# Nanobody variants against a bacterial four helix bundle protein

Target, a bacterial four helix bundle protein: MGDNSFKTFEDLQCWQACREVRLFIIDIVKSYPKEEKFSIVDNMKRAARSTTQNIAEGFGRFHYRENMQFCRISRGSLFELIDDLITSKDEGFISHENYQHGRDKISNALALLNGYISYLNRCIANNK

Starting nanobody, numbered sequentially along the chain: EVQLVESGGGLVQPGGSLTLSCAASGFTISDDVMAWYRQAPGKKRELVAYIFDDGDSDYMDSVKGRFTISRDNAKNSVYLQMNSLRAEDTAVYYCAKGKGLEFFVGSAKEDYWGQGTLVTVSS

In silico complex, binder last:
Amino acid sequence: MGDNSFKTFEDLQCWQACREVRLFIIDIVKSYPKEEKFSIVDNMKRAARSTTQNIAEGFGRFHYRENMQFCRISRGSLFELIDDLITSKDEGFISHENYQHGRDKISNALALLNGYISYLNRCIANNK
Amino acid sequence: EVQLVESGGGLVQPGGSLTLSCAASGFTISDDVMAWYRQAPGKKRELVAYIFDDGDSDYMDSVKGRFTISRDNAKNSVYLQMNSLRAEDTAVYYCAKGKGLEFFVGSAKEDYWGQGTLVTVSS
């Protein structure tokens, strides 16, 4: 294995953290009531997949500003998932333990994503 | 050679305080993003706090309001003031650095983790 390891969005900590969120969400919705399959479950899966997809798409863009805007979309999807977890707790679909576990994962992802967005914003400001 | 050496960990009771230090050598931290991570037994390493070269900082939600990250460029050091400690803060704490993208790129470049400093919060 050479030192020419390919650098991709997969190497971004914010993408990795969002992937952990996505995997967690996909797993916990399996136990939701069947009548939610095409409502909150569908919405949560879409939002979870959006968190990683938008980071990857931004990474593939040429301009820092385009990259940052896609990362902002990913951030929006993380907040959507926070609301979904609150709703899931309020309607009794998940345990308090799973609710807290999900919130901790999203908090970690938000911290890393906000840091990456700040980095991109600094790159834009330098306009080099 | 670049080194980051963590210190200041120990055994503390719930509600107590500790100050962690990270001494840097082989480079000047003034241009770098600096961060603290922690790893509890059986868990993955997680970001705790970070601070940019201009002092802009942020924290994971579970420590916000209790922990404060700071930097002292004259001493080439970064600190984590931990107040109102809880049992769930028990972990090995690690210092990290980067110049933006390098900081936010995961372990693709063989992230260098020293031994860290152990914080145990226990009655």

All structures and binding outcomes described here were computed, and none was measured.

## Variant 1: p.Gly106Val

Gly106, in the binder's CDR3, formed a backbone-to-backbone hydrogen bond with target Asp11. With valine in its place, predicted binding was stronger, and this variant became the incumbent, the design to beat.

Val106 kept the hydrogen bond and also packed against target Gln13 and Gln16. A small branched side chain probably covered surface that glycine had left bare, and may have steadied the backbone as well.

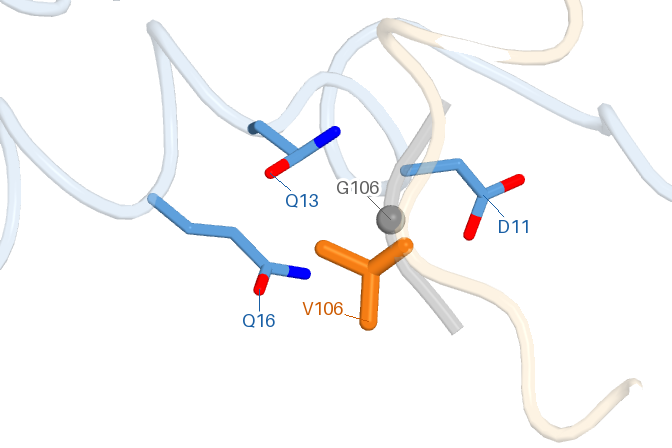
Close-up of p.Gly106Val, with the old residue in gray, the new side chain in orange and target Asp11, Gln13 and Gln16 in blue. These views use one predicted model apiece and draw its polar contacts as dashes; the text counts only contacts that most of the models share.

## Variant 2: p.Phe104Asn

The ring of CDR3 residue Phe104 lay against target Gly115, Tyr116 and Tyr119, while its backbone paired with that of target Gln13. Asparagine made the modelled interaction much weaker, so the incumbent stayed.

The variant could not be placed on the target with confidence. A glycine in a helix leaves a hollow among its larger neighbours, and a short polar amide was probably a poor substitute for the nonpolar ring that had filled it.

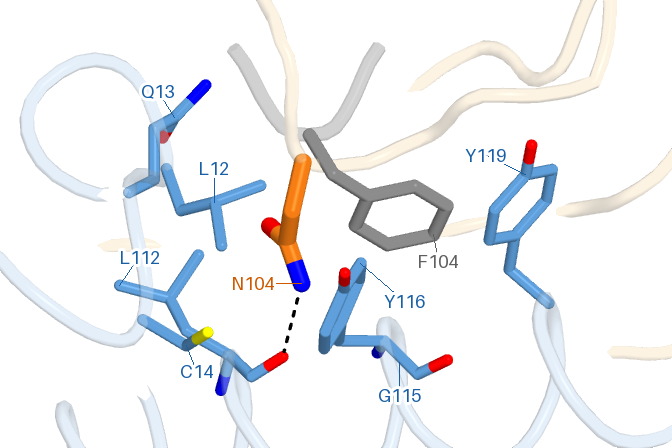
The p.Phe104Asn site among target residues including Gln13, Gly115, Tyr116 and Tyr119.

## Variant 3: p.Gly100Ile

Gly100 in CDR3 only grazed target Tyr119. Replacing it with isoleucine was expected to reduce affinity, and the mutation was dropped.

No reliable binding pose emerged, leaving the cause uncertain. Glycine allows backbone angles that other residues resist, so the loop may have needed that freedom, or simply lacked room for a side chain.

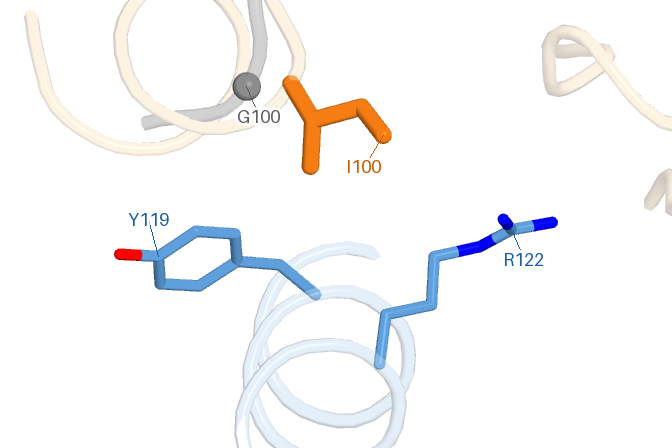
Mutation p.Gly100Ile beside target Tyr119 and Arg122.

## Variant 4: p.Phe103Leu

CDR3 residue Phe103 met the target through a hydrogen bond from its backbone to Gln13. Computed binding went down with leucine, and phenylalanine was retained.

Leu103 made the same bond, but the neighbouring binder residue Phe104 lost its packing against target Tyr116. The ring at 103 may therefore have helped to shape the loop, even without packing on the target itself.

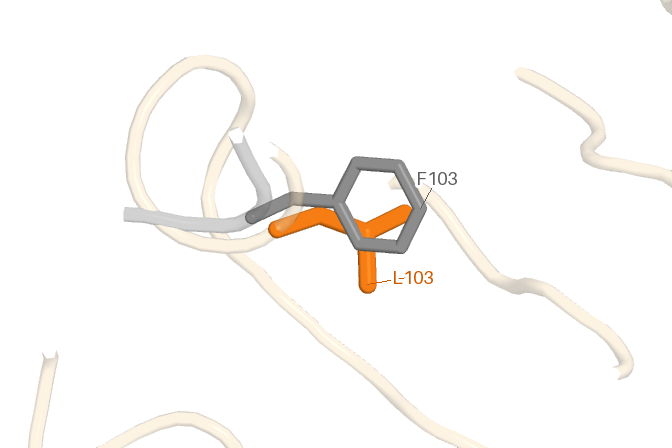
Close-up of p.Phe103Leu, with no target residue near enough to be drawn.

## Variant 5: p.Phe104Ser

Serine replaced the CDR3 phenylalanine that covered target Gly115, Tyr116 and Tyr119 and shared a backbone hydrogen bond with Gln13. The change was predicted to be very harmful and was not kept.

There was no trustworthy pose from which to read new contacts. Like asparagine, serine is small and polar, and it probably could not make up for the lost hydrophobic surface.

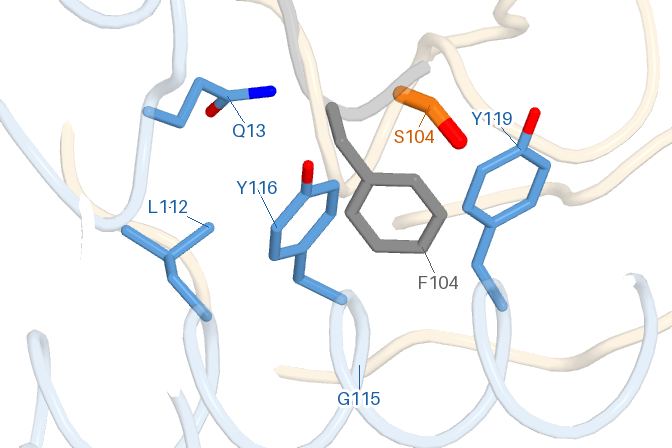
Variant p.Phe104Ser laid onto the incumbent's pose, with target Gln13, Leu112, Gly115, Tyr116 and Tyr119.

## Variant 6: p.Phe104Tyr

This mutation added a hydroxyl to the binder's Phe104 ring, which sat against target Gly115, Tyr116 and Tyr119. Predicted binding was far weaker, and the incumbent stood.

The modelling again gave no confident placement. Being aromatic was apparently not enough: the site may have had no space for the hydroxyl, or buried it without a hydrogen-bond partner. All three replacements were consistent with a snug site that preferred a nonpolar ring.

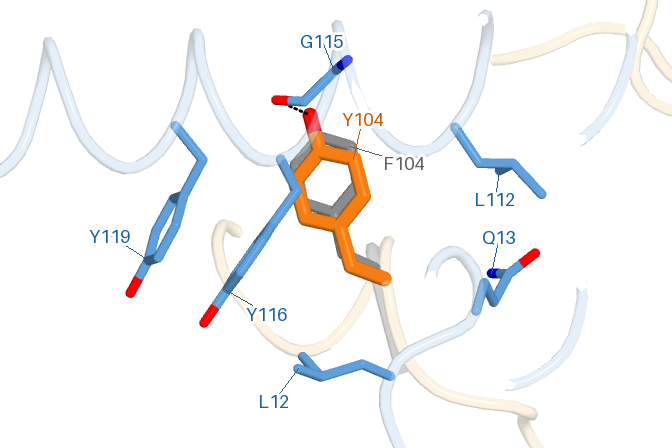
View of p.Phe104Tyr with target Leu12, Gln13, Leu112, Gly115, Tyr116 and Tyr119.

## Variant 7: p.Phe52Glu

In CDR2, Phe52 rested on target Ser118 and Arg122. Computed binding fell sharply with glutamate, which was rejected.

No dependable pose was obtained. Although glutamate could in principle pair with Arg122, aspartates in CDR2 already offered that residue salt bridges. The mutation probably gave up a broad packing surface while crowding more negative charge into an acidic loop.

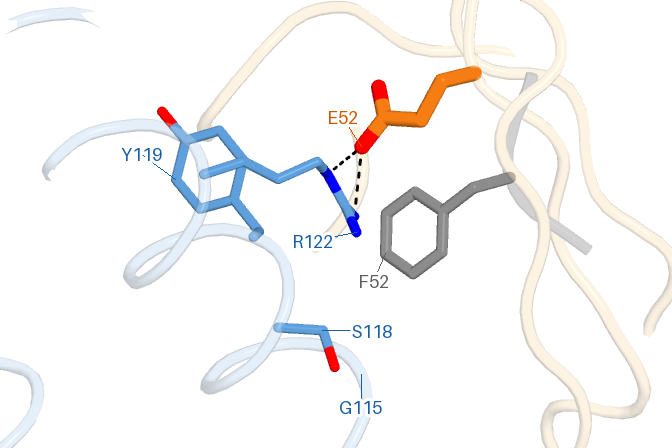
The p.Phe52Glu site with target Gly115, Ser118, Tyr119 and Arg122.

## Variant 8: p.Lys109Leu

Lys109, late in CDR3, made only glancing contact with target Asn4. The modelled interaction got stronger with leucine, and the new incumbent carried p.Gly106Val + p.Lys109Leu.

Leu109 merely brushed target Gln13, and binder Val105 stopped packing against target Asp11, so the contacts did not explain the gain. An uncharged, hydrophobic residue may have better suited the loop's own fold.

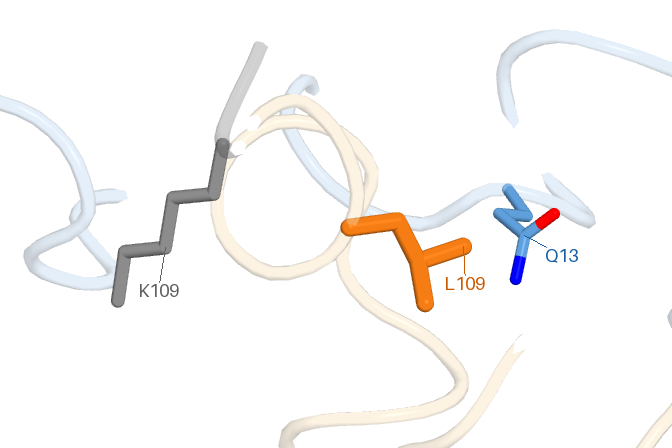
Mutation p.Lys109Leu near target Gln13, with the previous binder laid onto the new pose.

## Variant 9: p.Gly100Pro

Proline took the place of CDR3 Gly100, which lay just within reach of target Tyr119. This was expected to reduce affinity greatly, and glycine remained.

Pro100 did pack against Tyr119, showing that an added contact need not improve a design. Proline restricts the backbone and removes its amide hydrogen. Together with the isoleucine result, this suggested that the loop depended on glycine's flexibility or small size.

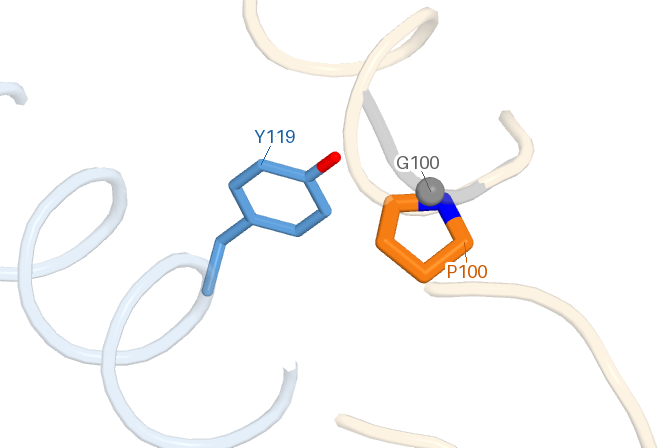
Close-up of p.Gly100Pro and target Tyr119.

## Variant 10: p.Phe103Leu

Leucine was tried again at CDR3 Phe103, whose backbone bonded to target Gln13, this time with Leu109 in the binder. Predicted binding was much weaker than the incumbent's, and the variant was set aside.

The hydrogen bond survived, and binder Val105 regained its packing against target Asp11. Neither observation accounted for the loss, but an unfavorable result in both backgrounds pointed to a structural role for the ring.

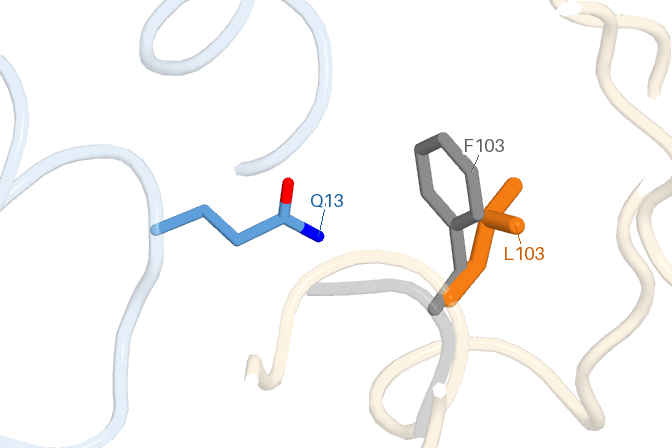
The p.Phe103Leu site next to target Gln13.

## Variant 11: p.Leu101His

In the incumbent, CDR3 residue Leu101 packed against target Phe6 and Tyr119. Histidine was predicted to be harmful and was not carried forward.

His101 still touched Tyr119 but no longer reached Phe6. Its flat, more polar ring was probably a poorer match for these aromatic residues than leucine's hydrocarbon side chain.

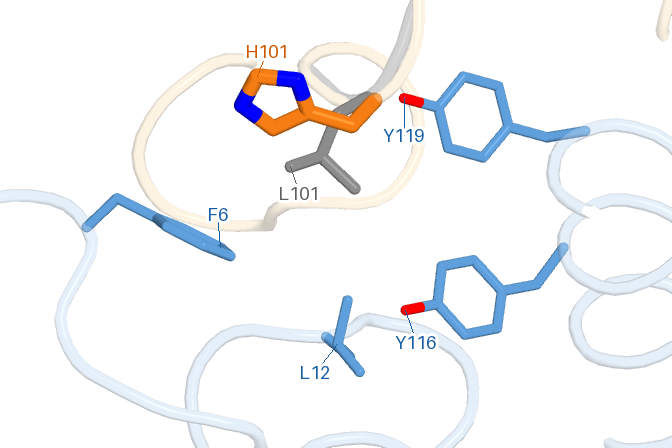
View of p.Leu101His with target Phe6, Leu12, Tyr116 and Tyr119.

## Variant 12: p.Leu109Asp

Leu109 in CDR3 had only a marginal contact with target Gln13. With aspartate, computed binding went down steeply, so leucine stayed.

Asp109 skimmed target Asn4. Elsewhere, binder Val105 gained packing against target Asp11, and binder Phe52 lost packing against target Tyr119. Leucine had now outranked residues of both charges, which suggested that hydrophobic character mattered here more than any direct contact.

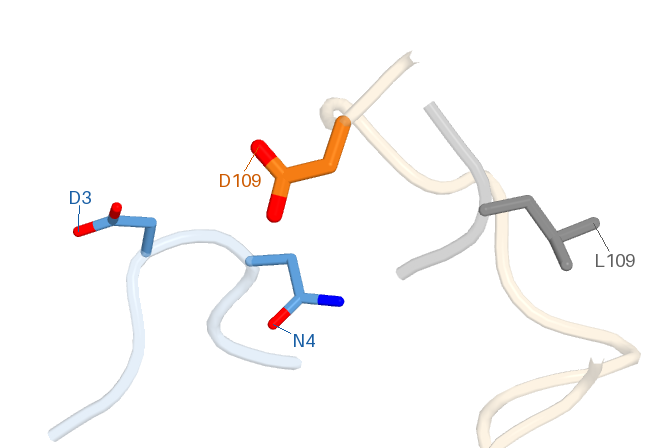
Mutation p.Leu109Asp near target Asp3 and Asn4, with the incumbent laid onto the variant's pose.

## Variant 13: p.Tyr50Gly

CDR2 residue Tyr50 lay against target Gly115 and hydrogen-bonded to its backbone. Removing the side chain made the modelled interaction far weaker, and the incumbent was unchanged.

The resulting pose was too uncertain to interpret. Glycine could supply neither the ring nor the hydroxyl, so the binder probably lost its hold on this exposed piece of helix backbone, and its own strand may have loosened too.

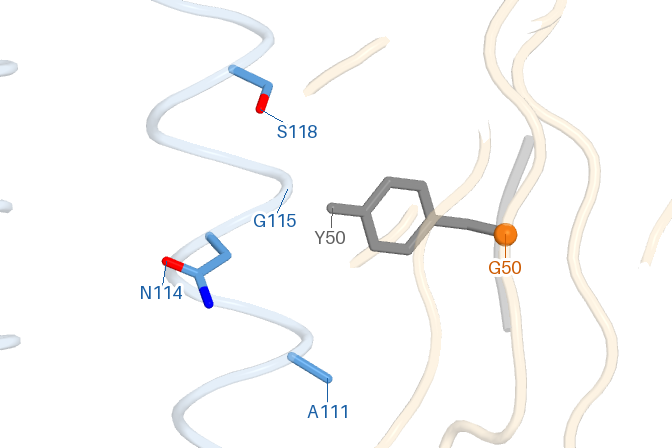
Variant p.Tyr50Gly laid onto the incumbent's pose, with target Ala111, Asn114, Gly115 and Ser118.

## Variant 14: p.Phe103Thr

Threonine was substituted for Phe103, the CDR3 residue joined through its backbone to target Gln13. A large reduction in affinity was expected, and the mutation was discarded.

Thr103 preserved that bond, and packing appeared between binder Tyr37 and target Gln13, binder Leu101 and target Tyr116, and binder Val105 and target Asp11. These gains left the result unexplained. As with leucine, the loop may have missed the support of a large aromatic side chain.

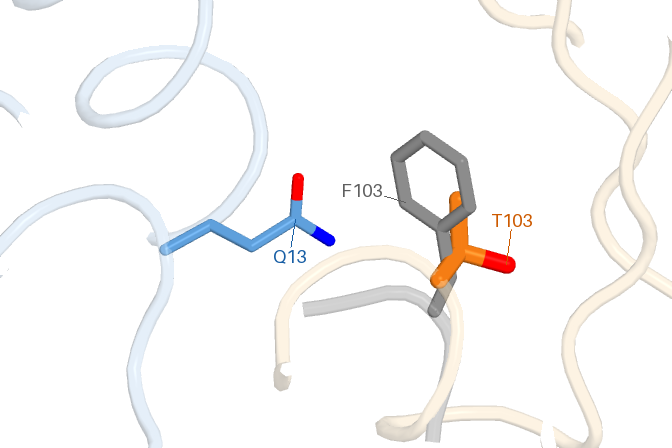
Close-up of p.Phe103Thr and target Gln13.

## Variant 15: p.Val105Leu

Val105 in the incumbent's CDR3 packed against target Phe6. Leucine was predicted to be helpful, making p.Val105Leu + p.Gly106Val + p.Lys109Leu the incumbent.

Leu105 packed against target Asp11 instead, and binder Ser107 gained hydrogen bonds to Asp11 through both its backbone and its side chain. The longer side chain may have settled this stretch of the loop where its polar groups could reach the aspartate.

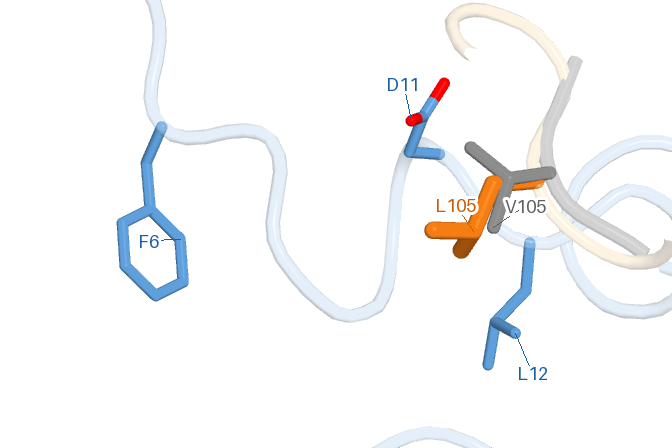
The p.Val105Leu site with target Phe6, Asp11 and Leu12.

## Variant 16: p.Val106Asn

CDR3 residue Val106 hydrogen-bonded through its backbone to both the main chain and the side chain of target Asp11, and packed against Gln13. Asparagine gave weaker predicted binding, so valine was kept.

Asn106 held only the main-chain pairing with Asp11 and leaned on target Gln16 rather than Gln13. Binder framework residue Asp61 also lost a hydrogen bond to target Ser107. Valine's advantage over both glycine and asparagine may have come from its nonpolar packing and its preference for an extended backbone.

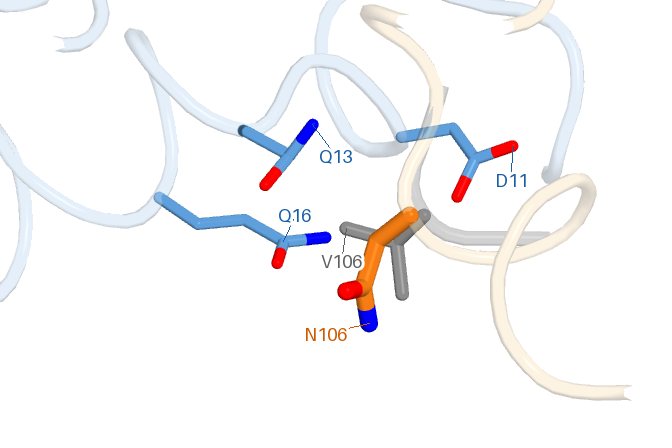
View of p.Val106Asn with target Asp11, Gln13 and Gln16.

## Variant 17: p.Ser107Arg

The binder's Ser107, in CDR3, used its backbone and hydroxyl to hydrogen-bond to target Asp11. The modelled interaction got weaker with arginine, and serine remained.

Arg107 formed no salt bridge with Asp11 and lay against target Ser5 instead. Target Gln13 gained a backbone hydrogen bond from binder Leu105 and packing from binder Leu109, while binder Asp61 lost its hydrogen bond to the target's own Ser107. Despite its complementary charge, arginine was probably too long to reproduce serine's close-range bonds.

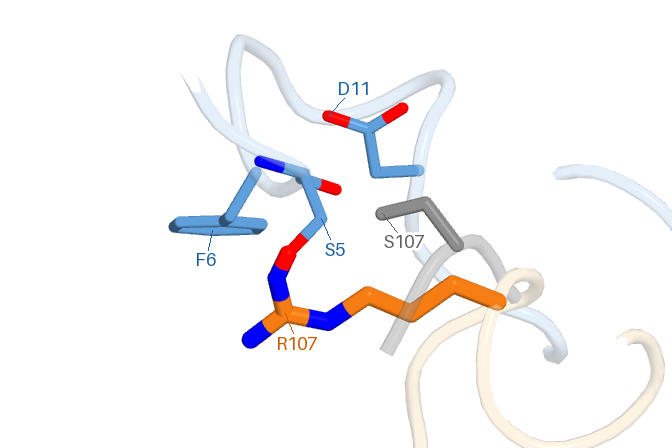
Mutation p.Ser107Arg beside target Ser5, Phe6 and Asp11.

## Variant 18: p.Leu105Gly

Leu105 in CDR3 rested against target Asp11. Computed binding went down a long way with glycine, and the incumbent held.

Gly105 made a backbone hydrogen bond to target Gln13, and binder Leu101 and Leu109 gained packing against target Tyr116 and Gln13, respectively. However, binder Ser107 lost its bonds to Asp11. These had arrived with leucine and left with it, suggesting that bulk at 105 positioned the serine.

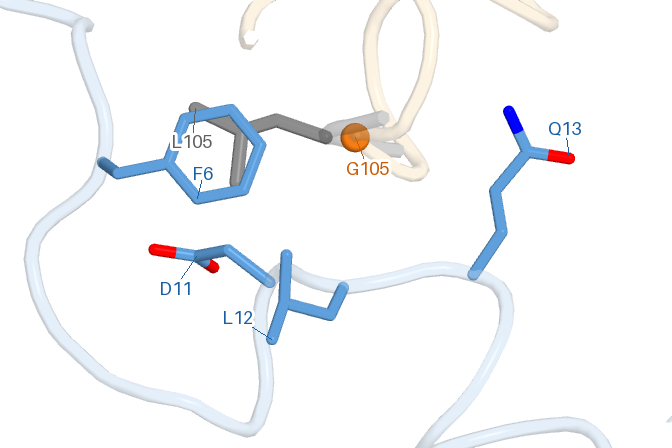
The p.Leu105Gly site with target Phe6, Asp11, Leu12 and Gln13.

## Final design: p.Val105Leu + p.Gly106Val + p.Lys109Leu

The best design overall was variant 15: EVQLVESGGGLVQPGGSLTLSCAASGFTISDDVMAWYRQAPGKKRELVAYIFDDGDSDYMDSVKGRFTISRDNAKNSVYLQMNSLRAEDTAVYYCAKGKGLEFFLVSALEDYWGQGTLVTVSS

Its predicted binding was much stronger than that of the starting nanobody, and its interface was modelled with moderate confidence.

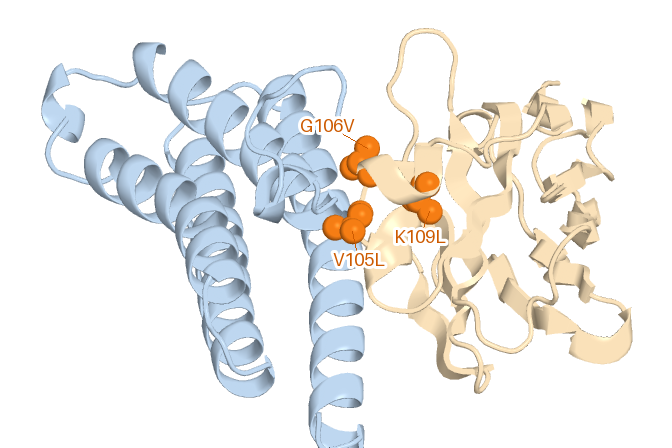
The whole final complex, with the target in pale blue, the binder in pale orange and the side chains changed by p.Val105Leu + p.Gly106Val + p.Lys109Leu as orange spheres.

## What the target wanted from a binder

The predictions favored aromatic and hydrophobic cover for the target helix from Gly115 to Arg122. Binder Phe104 and Tyr50 met at Gly115, Leu101 lay on Tyr119, and Phe52 on Ser118 and Arg122. Position 104 did not tolerate even tyrosine.

At target Asp11 and Gln13, they favored backbone hydrogen bonds from CDR3, supported by leucine at binder position 105, valine at 106 and a small hydrogen-bonding serine at 107. Binder Gly100, Phe103 and a hydrophobic Leu109 were also preferred, probably for their effect on loop shape.

Other contacts in the final model were not tested by mutation. Binder Asp54 and Asp56 formed salt bridges with target Arg122, and binder Lys44 with target Glu20. In the framework, Tyr37 bonded to target Gln13, Asp61 bonded to target Ser107, and Leu47 covered target Ala111 and Leu112.

The predictions argued against shrinking the binder's aromatics at 50, 52, 103 and 104, replacing Gly100 with a bulky or rigid residue, and stripping the side chain from 105. They also disfavored polar side chains at 101, 104 and 106, arginine at 107, and either charge at 109.